Side-chain replacements in an antibody Fv against a DUF4258 domain-containing protein

The starting design is a 234-residue antibody Fv for which the model finds no reliable placement on the target, a bacterial DUF4258 domain-containing protein. All structures and outcomes described here are predictions, and none comes from experiment.

Target, possibly one domain of the protein: MKRIYYTPHLELRLELREIPYNLPKNIYQTSKERYFDTETRKLIAVKLVKYKNKIRELTIIYEETEKEIKLITIHPLKIYQKISRIKSGRWQKL

Starting design: VH: QVQLVQSGAEVKKPGSSVKVSCKASGGTNNNFFIHWVRQAPGQGLEWMGIIYIPSGEAYYNQRFKGRVTITADESTSTAYMELSSLRSEDTAVYYCARNDDDDPDINAIDVWGQGTLVTVSS VL: DIVMTQTPLSLSVTPGQPASISCRSSQSVIAVDGIDRLHWYLQKPGQSPQLLIYEVSNRFSGVPDRFSGSGSGTDFTLKISRVEAEDVGVYYCMQGFRVKPTFGQGTKLEIK

The two are predicted to dock like this:
Amino acid sequence: MKRIYYTPHLELRLELREIPYNLPKNIYQTSKERYFDTETRKLIAVKLVKYKNKIRELTIIYEETEKEIKLITIHPLKIYQKISRIKSGRWQKL
Amino acid sequence: QVQLVQSGAEVKKPGSSVKVSCKASGGTNNNFFIHWVRQAPGQGLEWMGIIYIPSGEAYYNQRFKGRVTITADESTSTAYMELSSLRSEDTAVYYCARNDDDDPDINAIDVWGQGTLVTVSS
Amino acid sequence: DIVMTQTPLSLSVTPGQPASISCRSSQSVIAVDGIDRLHWYLQKPGQSPQLLIYEVSNRFSGVPDRFSGSGSGTDFTLKISRVEAEDVGVYYCMQGFRVKPTFGQGTKLEIK
């Protein structure tokens, strides 16, 4: 299993947005919905989770090497943003 | 190779404000954090806050009760720390220090500025 | 806040003798990757702090191999196998787990 690593920027985001520390790792490990972002050249994992007493889609932006999985940031995903990015071809389903 | 250069020493009166600058040079990109850490005479290190240069997102030590404002100018690779409502207890050397966001091998503060002495006296 | 406690706070060593500094955290500093975010800094007289050891045991570039770090969980140690005159100053441990780092009180190393 590849090592999962949080960037310092992801850790800052977790504090600023009051996101549970292990949530990004859990989303990455359990997500069944993955994309490649042709604009940023980063990988994307999306999952519907309970967050702040609401059911929301959250997006994990990550990179993968032979040795590690680097989780870069996390943010909420609005359905119209997801649809737009898929239809434009920016996000390519994996 | 990366260097942090801070603005010069300042003498301030109680109740005023001070703004210290920290310019990064010698790097290839701006994907790093600047921490602000102070040291009162003869005392240890006290963390004040952090900023991510590309986004301007900052996080503060609550001990300062909102007296600290940290900002960044990405175009000049410069961070600023402003401390308001100065008291004599704020007399200290103020350091900026870098943590690289992109380095896969080192996740630690690795570069410190030279320090800026701020003296608060009546 | 994670409290970092150093012992001793002051250390006087004959040149060529070993030195050992302990750092204890009030809680675990292990990140998601299983690595303790515990670092050691030296502040020489009149200078800014400088990184010695990052993530428990890794020497920073240019740091002599007489410096070593060890530990895990909440108990960490910095060792100097043979103290030299250039090693004088104040040693700080620092935890970098999550956003807010905290420093130990510092250990002043002097030559006897």

Numbering is sequential along each chain. Binder residues are marked VH or VL, and unmarked residues belong to the target. Each variant is compared with the parent sequence, the best design at that point.

1. The variant VL V32E is classed by prediction as affinity-reducing. It puts a charge in place of a small hydrophobic side chain in CDR-L1, but neither design docks reliably, so contacts cannot explain the loss. The parent sequence stands.

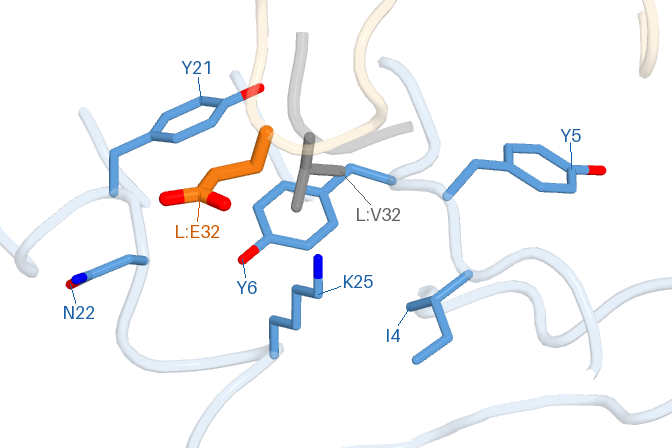
VL V32E is shown with the old side chain in gray, the new in orange, and target residues, including Y6 and Y21, in blue. The close-ups each come from a single predicted structure, whose polar contacts are dashed; the text counts only contacts that most of the models share.

2. The model suggests that VH D101G leaves affinity far higher than before. The Fv now takes a defined position, with this CDR-H3 glycine grazing target P8. The aspartate's charge or bulk probably hindered that approach. This variant becomes the parent sequence.

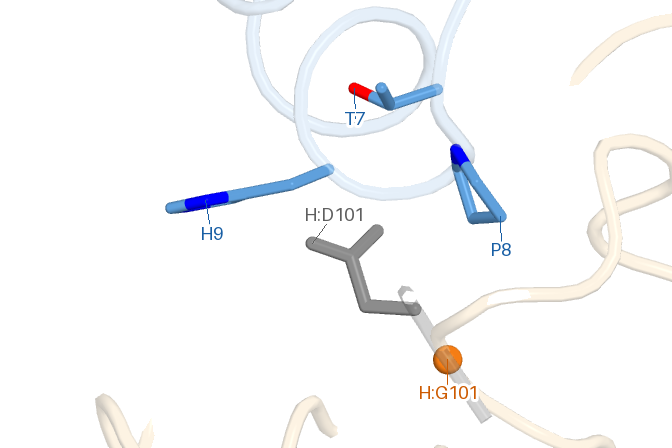
VH D101G is shown with target T7, P8 and H9.

3. With VH F33S + VH I50E + VL F97W installed, the Fv is expected to be a far inferior binder. In the parent sequence, VH F33 rests against P8 and L12, VH I50 brushes L12, and VL F97 lies against Y21. The variant has no settled placement and is dropped. Polar groups may suit the nonpolar P8 and L12 poorly, although no replacement is tested separately.

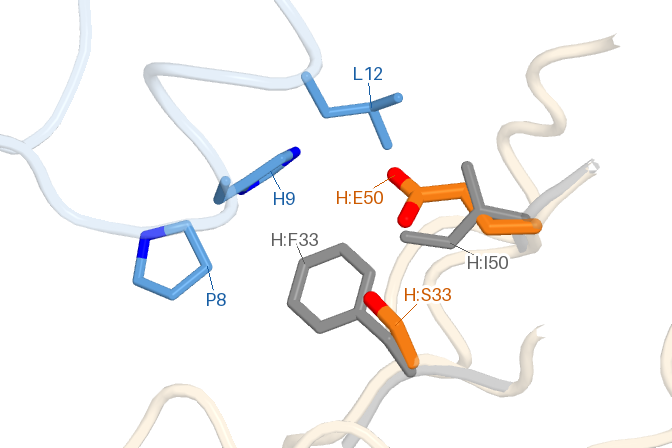
VH F33S + VH I50E is overlaid on the parent pose beside target P8, H9 and L12.

4. Predicted binding after VH Y52F + VL R98T is greatly reduced. Beforehand, VH Y52 leans on H9, while VL R98 forms a salt bridge with E15 and contacts Y21. Afterwards, docking is uncertain. Losing the charge pair is a plausible cause, though the missing hydroxyl may also matter. Neither replacement is kept.

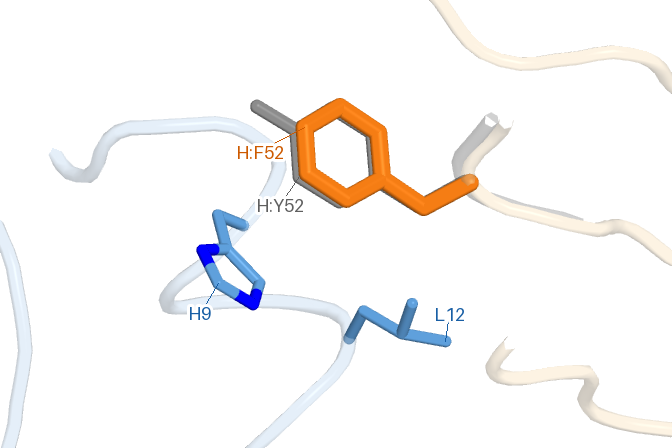
VH Y52F is overlaid on the parent pose beside target H9 and L12.

5. The variant VH N99W is classed by the model as strongly affinity-reducing. This CDR-H3 asparagine has no persistent target contact, yet tryptophan leaves the complex without a clear arrangement. Lost contacts offer no explanation, but the large ring may crowd the loop. Asparagine stays.

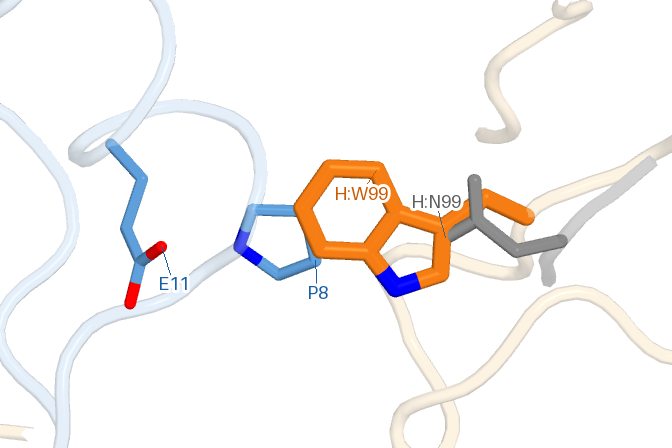
VH N99W is shown with target P8 and E11.

6. The model suggests that VH I50V + VH I106W + VL V99Y leaves affinity far lower. In the parent sequence, VH I50 skims L12, VH I106 meets P8, and VL V99 fits against L12 and E15. Two new aromatic rings may overfill this region, which would account for the lack of a dependable pose. The set is discarded.

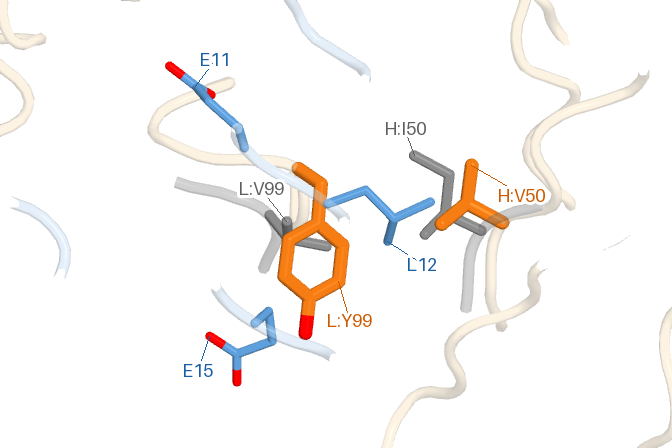
VL V99Y + VH I50V is shown with target E11, L12 and E15.

7. With VH F33I + VH I50W + VH P104V installed, the Fv is predicted to bind far more weakly. The original residues meet P8 and L12 (VH F33), L12 marginally (VH I50) and Y5 (VH P104), whereas the variant cannot be placed with confidence. Altered packing or a looser CDR-H3 without its proline could be responsible. The parent sequence is retained.

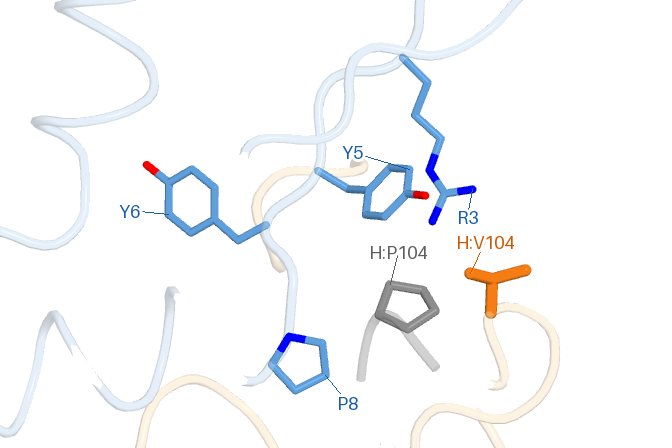
VH P104V is overlaid on the parent pose beside target R3, Y5, Y6 and P8.

8. Computed binding after VH G101N + VH D103N is improved. Where glycine only grazed P8, VH N101 hydrogen-bonds to the backbone of H9, while VH position 103 keeps its faint contact with P8. VH F33 also gains H9, and VL R37 no longer sits near the like-charged R3. The new hydrogen bond is a likely contributor, though its effect cannot be separated from the removal of a negative charge. Both replacements are carried forward.

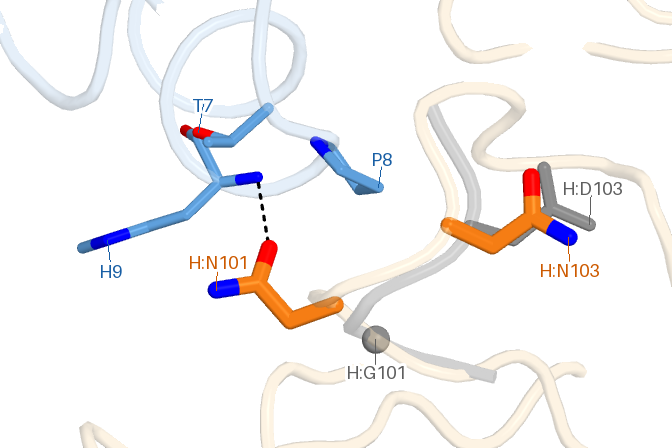
VH G101N + VH D103N is shown with target T7, P8 and H9.

9. The variant VL F97L is classed by prediction as affinity-reducing. Leucine scarcely reaches Y21, against which the phenyl ring rested. VH I106 also loses P8, and VL V32 its backbone hydrogen bond to Y21. A new salt bridge from VH D102 to K70 and backbone hydrogen bonds from VH P104 to R3 and VL R98 to E11 apparently do not compensate. The parent sequence stands.

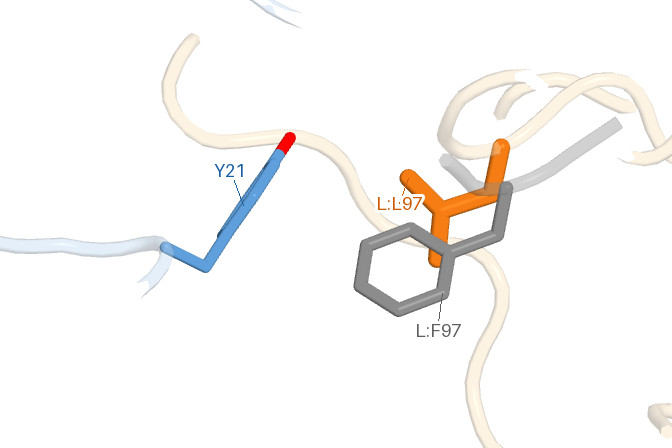
VL F97L is shown with target Y21.

10. The model suggests that VH F33L + VH D102S + VL F97L leaves affinity higher than before. VH L33 holds P8 and L12 but releases H9, VH S102 grazes K70 as the aspartate did, and VL L97 only brushes E11 and Y21. VH N99 takes up contact with P8 as VH I106 loses it, and VH P104 gains E68 and a backbone hydrogen bond to R3. VL V32 loses its hydrogen bond to Y21, and VL D33 its contact with Y5. Since VL F97L alone is unfavorable, the benefit probably involves one or both VH replacements. All three enter the parent sequence.

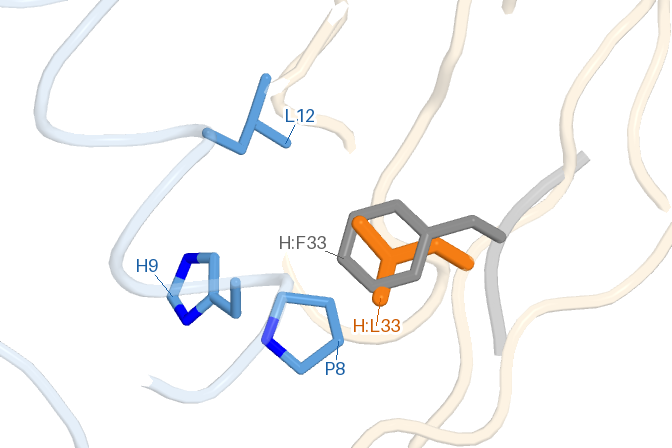
VH F33L is shown with target P8, H9 and L12.

11. With VH N101M + VL R98Q installed, the Fv is expected to be a far poorer binder. The hydrogen bond from VH N101 to H9 disappears, as do the links from VL R98 to E11, E15 and Y21. The Fv docks differently, with VH M101 lightly touching K82, I86 and K93, and VL Q98 grazing K87. One or both original residues presumably help fix the site, and both are retained.

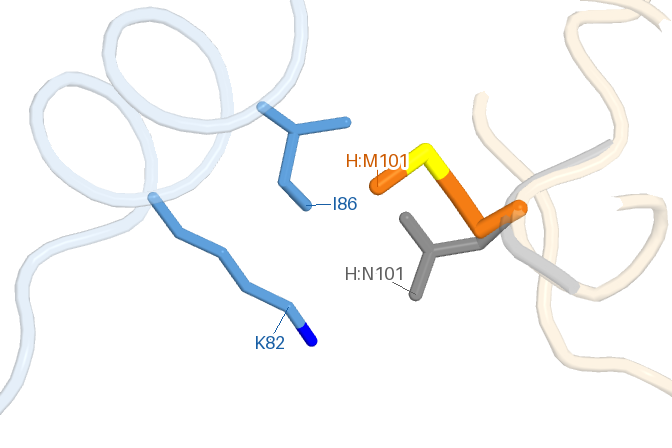
VH N101M is shown with target K82 and I86, the parent being overlaid on the variant's pose.

12. Modelled binding after VH N101I is sharply reduced. Isoleucine lies against P8, but its side chain cannot hydrogen-bond to the H9 backbone. VH L33 also loses L12, VH N99 loses P8, and VH P104 loses its bond to R3, suggesting that a branched hydrophobic group here unsettles its neighbors. The variant is set aside.

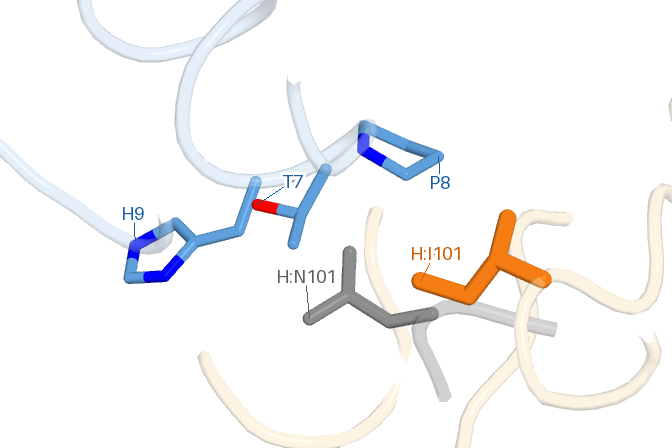
VH N101I is shown with target T7, P8 and H9.

13. The variant VH N101S is classed by the model as affinity-reducing. Serine preserves the bond to the H9 backbone and contacts P8, which may be why it costs less than isoleucine. However, VH E57 loses its own hydrogen bond to H9. Asparagine remains.

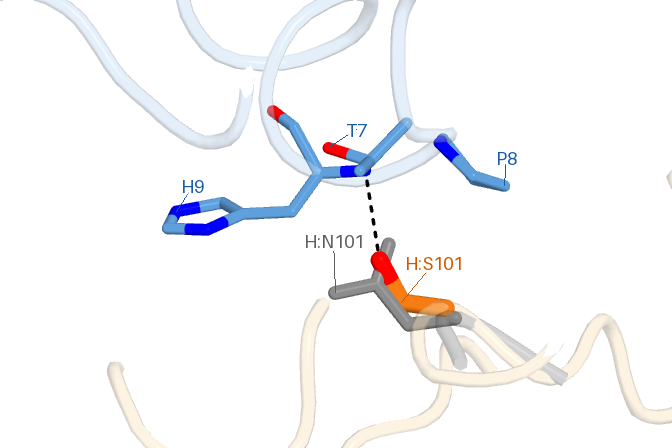
VH N101S is shown with target T7, P8 and H9.

14. The model suggests that VH N107S + VL R98Y leaves affinity far lower. VH N107 both hydrogen-bonds to Y5 and rests on it, whereas serine makes no lasting contact. VL Y98 still meets Y21 but lacks the arginine's salt bridge to E15 and backbone bond to E11. These polar losses seem to outweigh the gains, which include a salt bridge from VL R37 to E11. Neither replacement is adopted.

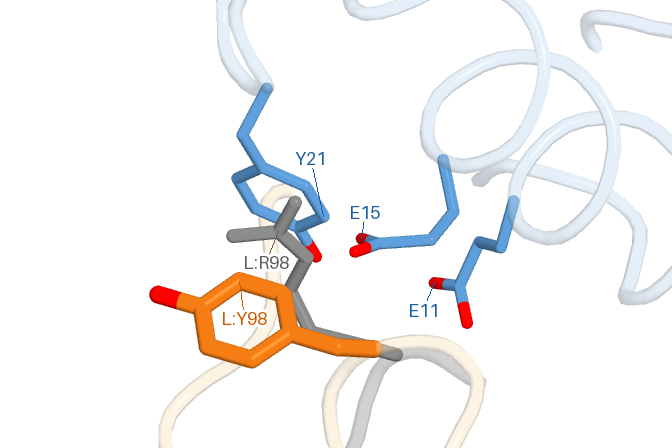
VL R98Y is shown with target E11, E15 and Y21.

15. With VH N101Q + VH S102T + VH N107D installed, the Fv is predicted to be a much weaker binder. The parent residues respectively bond to H9, graze K70 and bond to Y5, while the variant has no well-defined placement. The longer amide or the new charge could upset these hydrogen bonds, but the individual effects are unresolved. The parent sequence is unchanged.

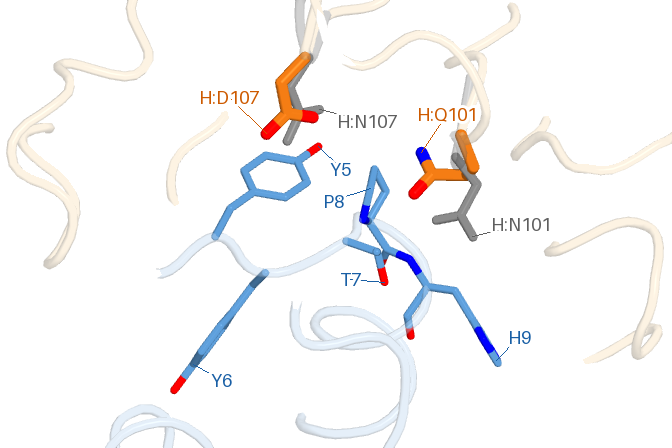
VH N107D + VH N101Q is overlaid on the parent pose beside target Y5 through H9.

16. Predicted binding after VL R37N + VL V99N is greatly reduced. VL N37 removes a positive charge near R3 and makes no stable contact. VL N99 exchanges the valine's fit against E11, L12 and E15 for a hydrogen bond to the P8 backbone. VL V32 and VL D33 gain contacts, but VH N107 releases Y5 and VH P104 releases E68. These losses appear to exceed any relief of repulsion, and the variant is dropped.

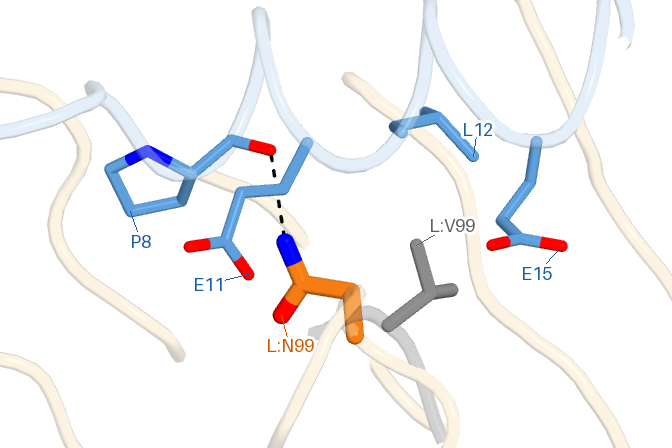
VL V99N is shown with target P8, E11, L12 and E15.

The best design overall is variant 10, which differs from the start by VH F33L + VH D101N + VH D102S + VH D103N + VL F97L. Its interface is confidently modelled, and it is predicted to bind far better than the starting design.

Final design: VH: QVQLVQSGAEVKKPGSSVKVSCKASGGTNNNFLIHWVRQAPGQGLEWMGIIYIPSGEAYYNQRFKGRVTITADESTSTAYMELSSLRSEDTAVYYCARNDNSNPDINAIDVWGQGTLVTVSS VL: DIVMTQTPLSLSVTPGQPASISCRSSQSVIAVDGIDRLHWYLQKPGQSPQLLIYEVSNRFSGVPDRFSGSGSGTDFTLKISRVEAEDVGVYYCMQGLRVKPTFGQGTKLEIK

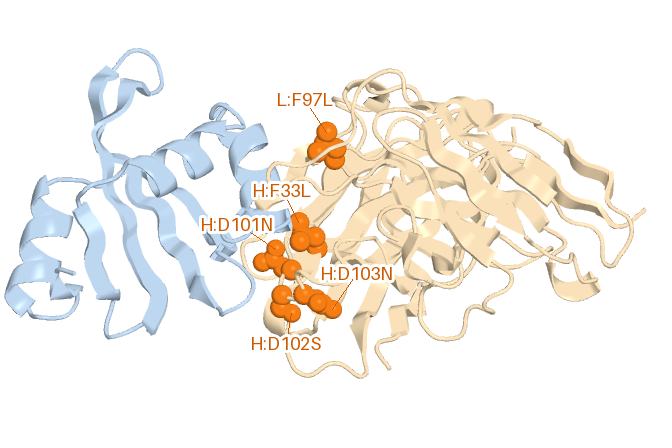
The final complex is shown with the target in pale blue, the binder in pale orange, and side chains that differ from the start as orange spheres.

The predictions favor a compact, uncharged side chain at VH position 101, preferably asparagine, that can hydrogen-bond to the H9 backbone. They also favor moderately sized hydrophobic residues along the target helix, with VH L33 against P8 and L12 and VL V99 against E11, L12 and E15. VL R98 supplies a positive partner for E15, and VH N107 a neutral amide for Y5, which VH P104 also contacts. Except at VH position 101, these preferences rest on combined replacements. The modelled interface further uses aromatic contacts from VH Y52 and VH Y59, and salt bridges from VH E57 to R13, VH D105 to K67 and VL D33 to R3, none tested individually. The predictions disfavor aspartate or a bulky hydrophobic residue at VH position 101, tryptophan at VH position 99, and combinations that give up the E15 salt bridge or make the packing around L12 polar or crowded.